The nanobody covers a mostly helical patch of epoxyqueuosine reductase from Chloroflexota, where charged side chains lie beside exposed aromatic and aliphatic ones. All structures here are computed, so every effect on binding is a prediction rather than a measurement.

Target: MKRAKRGGYLRNVAVALGNSGEPAAVRVLQGALESDPEPLVRGHSAWALGKLGTAESRRALDSALYKEKDPQVLAEIQSAFKIR

Starting nanobody: QVQLQESGGGLVAAGGSLRLSCAASGNTFRLIAMGWYRQAPGKERELVASISGSGITIYADSVKGRFTISRDNAKNTVYLAMASLKPEDTAVYYCAAIDLDGDAYSVREEAAYNYWGQGTQVTVSS

Here is the predicted structure of the unmutated complex.
């Protein structure tokens, strides 16, 4: 079940990159990270931002680090800082 | 390894100002947040303010509007500008930092901070 949601999420990231380039991908991922009601989706958004690795992606991760309260999402955000 | 060195503490009259500095050295690229804690005599250590690498800040309610945290990334230094100081601000002030390998706690939790300075005394006389 959660793998299917992750797969759909990754497709959306790929489409955003193809259509608008890197800034639009960061905006979509940041929106999901900040607002998606499901911790798994927020966590996958953090992972994807880590993978993109831009200054804007890092700022989105920083903002989420200071807002997030769910321990699993916090773990994903912290892991995303390690992705190079 | 990261080392944190505080400076700028001292004695100041109520209503006065001080600026604390915390210089980080070593593998500082691993730090994802830095902040200030304080411990008054007979009290638990409490968060004063915290700042992320990109400049996102939080403050304890007791210092909002009076204290400002800032950072100079080129110098790996974090500052705490303290204004309108009150006797209740008297405490040892500690610089603290979160690195990549720390446990996944909220930045508001003391347990998130895995590097600590030795502290600098701030004394506010009435």
């Amino acid at each position: 079940m959660k793998r299917a949601k992750r797969g759909g999420y990754l497709r959306n990231v790929a489409v955003a990159l193809g259509n608008s380039g890197e800034p639009a991908a960061v905006r979509v991922l940041q929106g999901a990270l900040e607002s998606d009601p499901e911790p798994l989706v927020r966590g996958h958004s953090a992972w994807a931002l880590g993978k993109l690795g831009t200054a804007e992606s890092r700022r989105a991760l920083d903002s989420a680090l200071y807002k997030e309260k769910d321990p699993q999402v916090l773990a994903e955000i912290q892991s995303a800082f390690k992705i190079r | 390894q990261v080392q944190l060195q505080e400076s700028g503490g001292g004695l100041v009259a109520a209503g006065g100002s001080l600026r604390l500095s915390c210089a980080a050295s070593g593998n500082t690229f691993r730090l994802i947040a830095m902040g200030w804690y304080r411990q008054a005599p007979g009290k638990e250590r409490e968060l004063v303010a915290s700042i992320s690498g990109s400049g996102i800040t939080i403050y304890a309610d007791s210092v909002k509007g009076r204290f400002t945290i800032s950072r100079d990334n080129a110098k790996n230094t974090v500052y705490l500008a303290m204004a309108s100081l009150k006797p209740e601000d008297t405490a040892v002030y500690y610089c603290a930092a979160i690195d990549l390998d720390g446990d996944a706690y909220s930045v508001r939790e003391e347990a998130a901070y895995n590097y600590w300075g030795q502290g600098t005394q701030v004394t506010v006389s009435s």

Numbering runs sequentially along each chain, not by an antibody scheme. Every replacement is in the binder.

## Design 1

Problem: Ala33→Gly, Ile56→Ser and Ala104→Pro come together. Ala33 touches target Tyr66; Ile56, target Asp62, Ser63 and Tyr66; Ala104, target Leu74 and Ala75. How does the interface respond?

Solution: The modelled interface improves, and all three replacements are kept. Gly33 only grazes Tyr66, Ser56 retains just the Tyr66 contact, and Pro104 adds target Pro71. Proline may stiffen CDR3 against this nonpolar patch, but its share is not isolated.

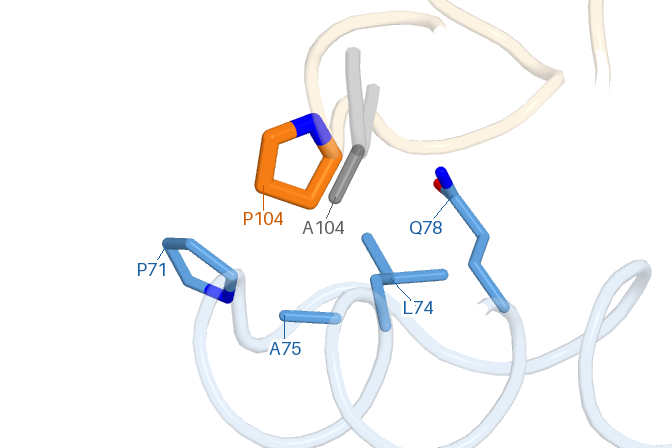
Ala104→Pro beside Pro71, Leu74, Ala75 and Gln78, with the old side chain gray, the new orange and target residues blue. These views use one predicted model apiece and draw its polar contacts as dashes; the description keeps to bonds found in a majority of the models.

## Design 2

Problem: Gly102→Asn alters a CDR3 residue whose backbone hydrogen-bonds to target Gln78. What follows?

Solution: Predicted binding is weaker, so glycine stays. Asn102 hardly reaches Gln78, while binder Leu100 loses its backbone bond there and its contact with target Phe81. The loop may need glycine's conformational freedom.

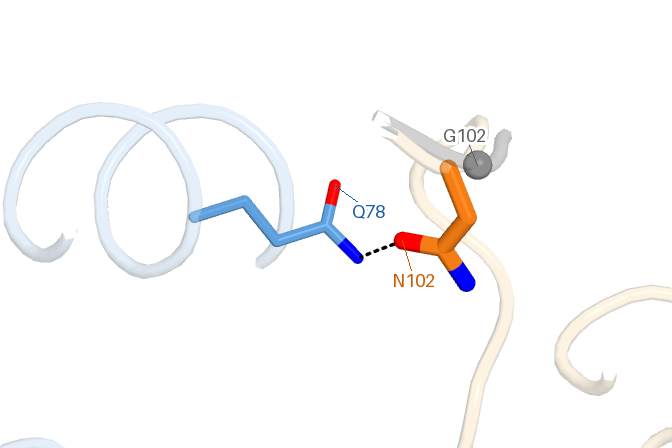
Gly102→Asn beside target Gln78.

## Design 3

Problem: Ser56→Thr, Leu100→Val and Pro104→Gly are combined. Ser56 touches target Tyr66; Leu100, target Gln78, Phe81 and Lys82; Pro104, target Pro71, Leu74 and Ala75. What is the net effect?

Solution: The design ranks about the same and is not adopted. Thr56 hydrogen-bonds to target Ser63, Val100 keeps only Phe81, and Gly104 trades its packing for a backbone bond to Gln78, which binder Gly102 loses. Gains and losses may cancel.

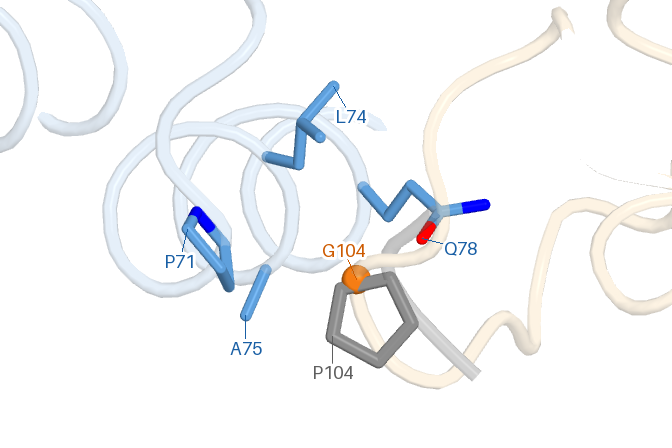
Pro104→Gly beside target Pro71, Leu74, Ala75 and Gln78.

## Design 4

Problem: Ser54→Leu removes a CDR2 hydroxyl that hydrogen-bonds to target Asp62, at a position also touching target Arg59. Does it help or hurt?

Solution: It is expected to help and is carried forward. Leu54 keeps the backbone bond to Asp62 and reaches target Arg58, while binder Ser56 gains a bond to Asp62. Binder Leu100's packing shifts from target Phe81 to Gln78. Leucine probably suits the arginines' nonpolar stems.

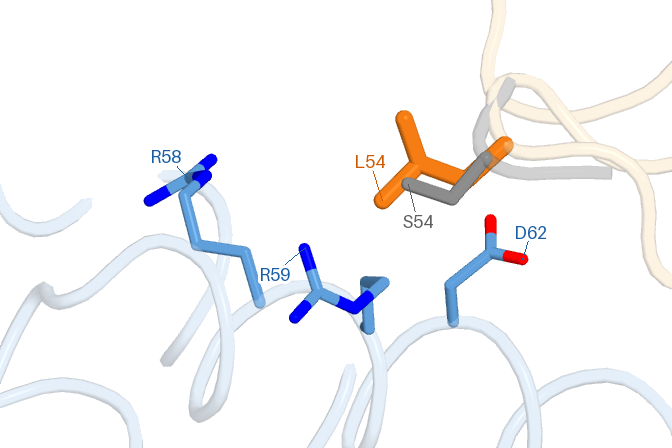
Ser54→Leu beside target Arg58, Arg59 and Asp62.

## Design 5

Problem: Pro104→Ser changes the residue resting on target Pro71, Leu74 and Ala75. How does it rank?

Solution: It ranks far worse, and proline remains. Ser104 leaves the patch, binder Leu54 loses its backbone bond to target Asp62, and binder Arg108 nears the like charge of target Lys69. A hydroxyl likely suits this nonpolar spot poorly.

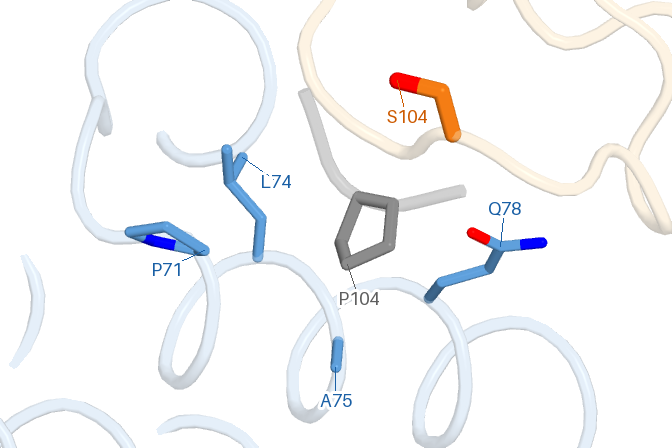
Pro104→Ser beside target Pro71, Leu74, Ala75 and Gln78.

## Design 6

Problem: Ser50→Arg replaces a residue that hydrogen-bonds to target Tyr66 and lies against it. What does a long, charged side chain do here?

Solution: Predicted binding is much weaker, with no reliable placement of the nanobody. Arginine probably cannot fit so near the ring. Ser50 stays.

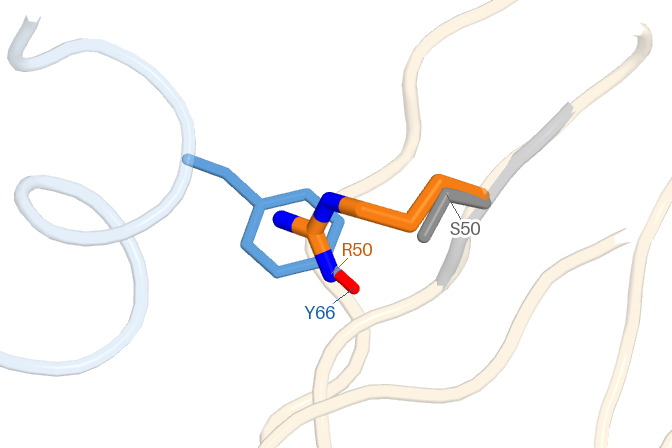
Ser50→Arg overlaid on the earlier pose, beside target Tyr66.

## Design 7

Problem: Ser52→Asn exchanges one polar residue for another. Ser52 hydrogen-bonds to target Asp62 and holds target Tyr66 through packing and a backbone bond. What happens?

Solution: The modelled interface deteriorates sharply, leaving the pose uncertain, and the replacement is dropped. Asparagine can hydrogen-bond too, so its extra bulk is the likelier cause.

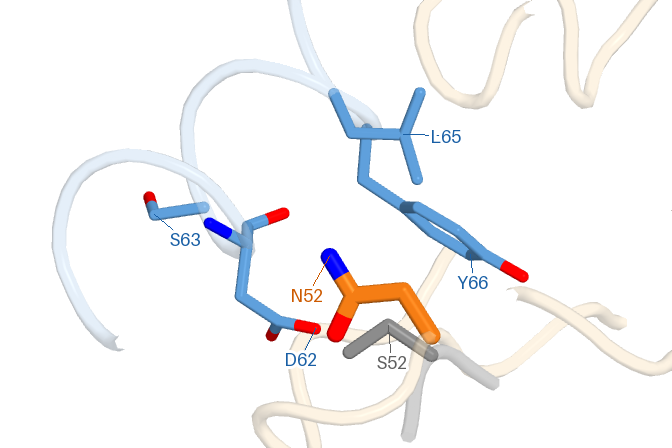
Ser52→Asn overlaid on the earlier pose, near target Asp62 and Tyr66.

## Design 8

Problem: Ile98→Leu moves a branch point in a residue that only brushes target Tyr66. What is the effect?

Solution: The design ranks far worse and has no dependable pose, so Ile98 stays. The contacts do not explain this, although isoleucine might support CDR3's shape.

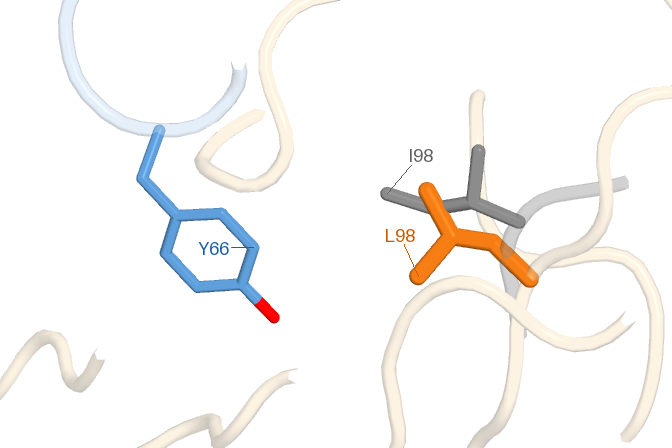
Ile98→Leu near target Tyr66.

## Design 9

Problem: Gly33→Pro, Ser56→Thr and Ser106→Lys arrive together. Gly33 skims target Tyr66, Ser56 touches that ring and bonds to target Asp62, and Ser106 skims target Glu68, Lys69 and Leu74. How does the complex fare?

Solution: The set is predicted to destabilize it greatly and is discarded. No trustworthy pose emerges. Thr56 was tolerated in Design 3, casting suspicion on proline or lysine without settling the cause.

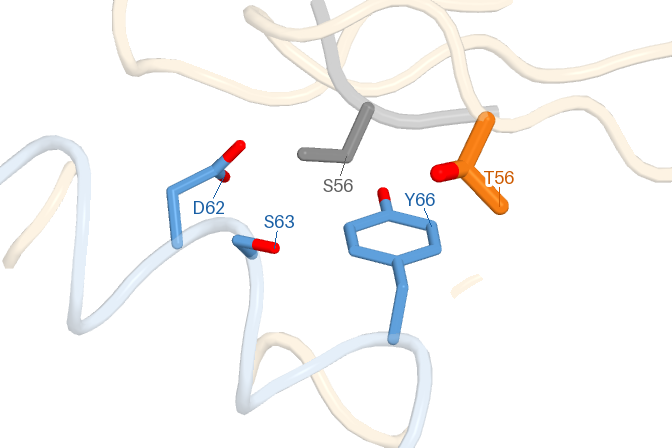
Ser56→Thr near target Asp62, Ser63 and Tyr66.

## Design 10

Problem: Ile58→His puts a polar ring where the binder's isoleucine presses on target Tyr66. Is predicted binding stronger or weaker?

Solution: It is much weaker, and the binder's placement is unclear. Histidine probably cannot reproduce the aliphatic cover over the tyrosine. Ile58 remains.

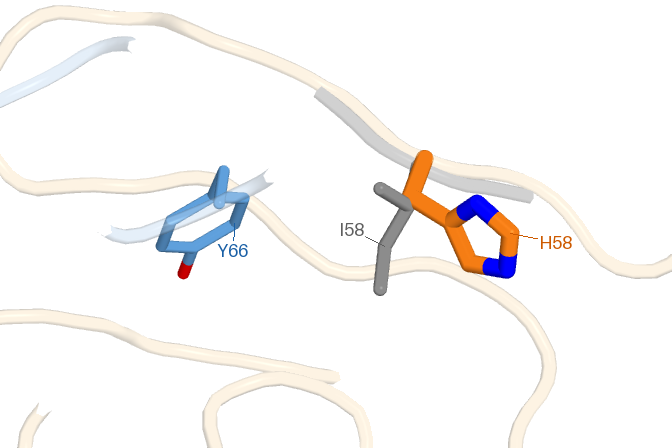
Ile58→His overlaid on the earlier pose, beside target Tyr66.

## Design 11

Problem: Ser52→His, Ser56→Tyr and Val107→Ile each add bulk. Both serines contact target Asp62 and Tyr66, while Val107 sits against target Leu65 and Tyr66. What results?

Solution: The combination is expected to hurt badly, yields no convincing pose and is set aside. Crowding around Tyr66 is plausible, echoing Design 7, but no replacement can be singled out.

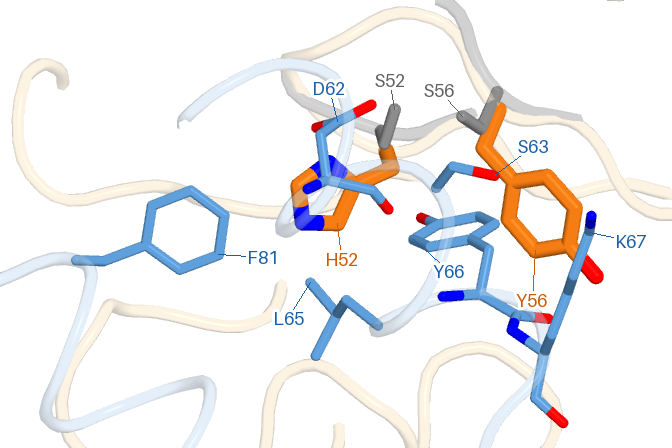
Ser56→Tyr and Ser52→His overlaid on the earlier pose, near target Asp62, Ser63, Leu65 and Tyr66.

## Design 12

Problem: Ser52→Gly removes a side chain that bonds to target Asp62 and touches target Tyr66. How does this compare with the best design so far?

Solution: It ranks better and takes over. Gly52 retains the backbone bond to Tyr66, and binder Gly53 and Gly55 gain backbone bonds to Asp62. Binder Ile32 gains contact with target Phe81, though Leu100 loses packing on target Gln78. The freed room probably lets CDR2 wrap around the carboxylate, consistent with larger residues faring poorly here.

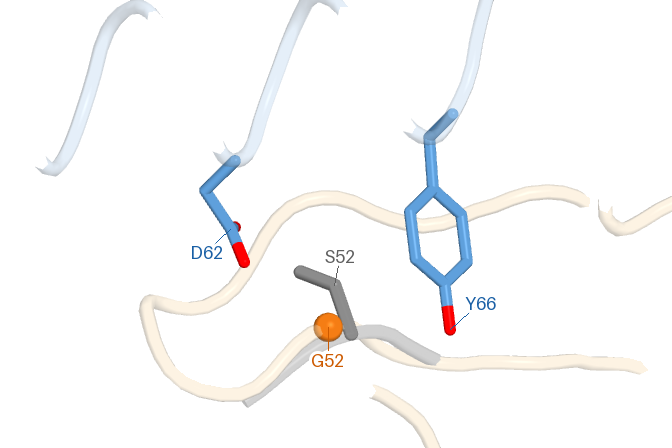
Ser52→Gly beside target Asp62 and Tyr66.

## Design 13

Problem: Thr28→Val, Phe29→Asp and Glu109→Gln change residues without persistent target contacts. What do they do?

Solution: Predicted binding is essentially unchanged, and they are not kept. The new residues also make no lasting contact, which likely explains the indifference.

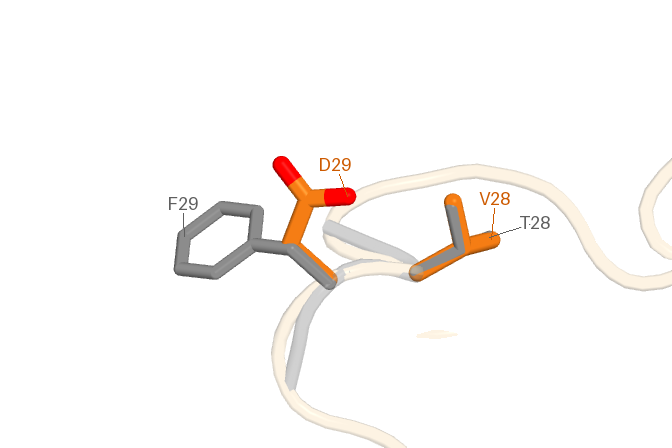
Phe29→Asp and Thr28→Val, with no target residue close enough to draw.

## Design 14

Problem: Gly33→Glu adds an acidic side chain where the binder just grazes target Tyr66. How does the interface respond?

Solution: The modelled interface deteriorates severely, with no settled pose, so Gly33 stays. Alanine fitted in the starting design, suggesting a space too small or nonpolar for glutamate.

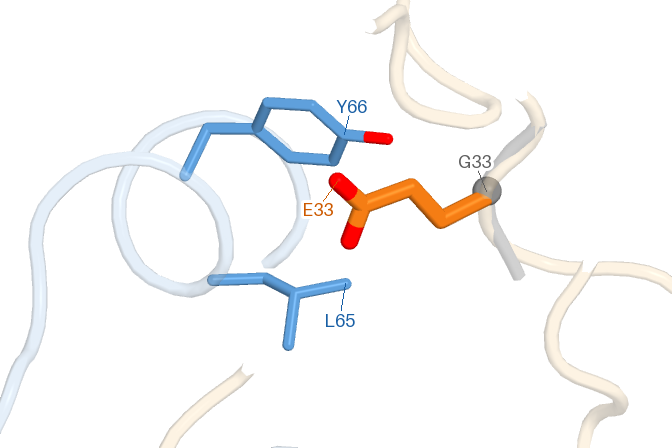
Gly33→Glu overlaid on the earlier pose, near target Leu65 and Tyr66.

## Design 15

Problem: Ile32→Tyr, Asp99→Ser and Val107→Ile are combined. Ile32 contacts target Leu65, Gln78 and Phe81, Asp99 brushes Gln78, and Val107 contacts Leu65 and target Tyr66. What follows?

Solution: The design ranks far worse, lacks a credible pose and is dropped. Added bulk may crowd Leu65. Ile107 also appeared in Design 11, but is untested alone.

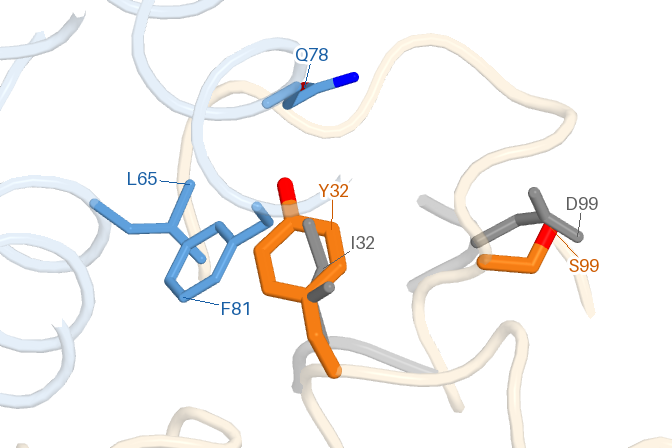
Ile32→Tyr and Asp99→Ser overlaid on the earlier pose, near target Leu65, Gln78 and Phe81.

## Design 16

Problem: Gly52→Ser, Pro104→Gly and Tyr105→Arg come together. Gly52's backbone bonds to target Tyr66, Pro104 covers target Pro71, Leu74 and Ala75, and Tyr105 skims Leu74. What is the net effect?

Solution: They are predicted to destabilize the complex and are not adopted. Ser52 bonds to target Asp62 again, but binder Gly55 and Ser56 lose backbone bonds to it, and Leu54 leaves target Arg58. Gly104 swaps packing for a backbone bond to target Gln78, which Arg105 only grazes. Reversing Design 12 probably contributes.

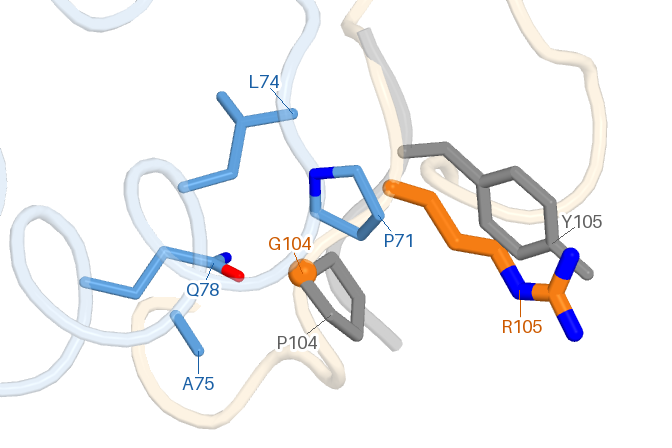
Pro104→Gly and Tyr105→Arg near target Pro71, Leu74, Ala75 and Gln78.

## What the target asks of a binder

Design 12 is the best overall, ranking far better than the start with a confidently modelled interface. It carries Ala33→Gly, Ser52→Gly, Ser54→Leu, Ile56→Ser and Ala104→Pro.

Final nanobody: QVQLQESGGGLVAAGGSLRLSCAASGNTFRLIGMGWYRQAPGKERELVASIGGLGSTIYADSVKGRFTISRDNAKNTVYLAMASLKPEDTAVYYCAAIDLDGDPYSVREEAAYNYWGQGTQVTVSS

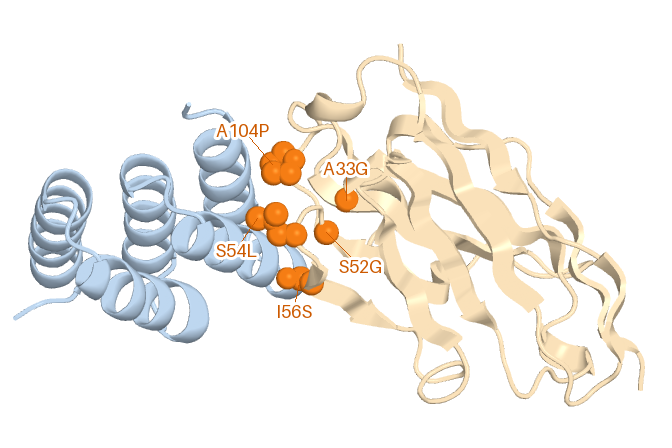
The final complex, with the target pale blue, the binder pale orange and changed side chains as orange spheres.

The predictions favor surrounding target Tyr66 with small residues at binder positions 33, 50 and 52 and aliphatic ones at 58 and 107. Target Asp62 is best met by CDR2's backbone and the Ser56 hydroxyl, with Leu54 against the neighboring arginines.

Elsewhere, the favored binder sets Pro104 on target Pro71, Leu74 and Ala75, and Ile32 and Leu100 against target Phe81. Gly102 offers its backbone to target Gln78, and Asp101 forms a salt bridge with target Lys82. The models argue against bulky or charged additions around target Tyr66, and against asparagine at binder position 102, serine at 104 and even leucine at 98.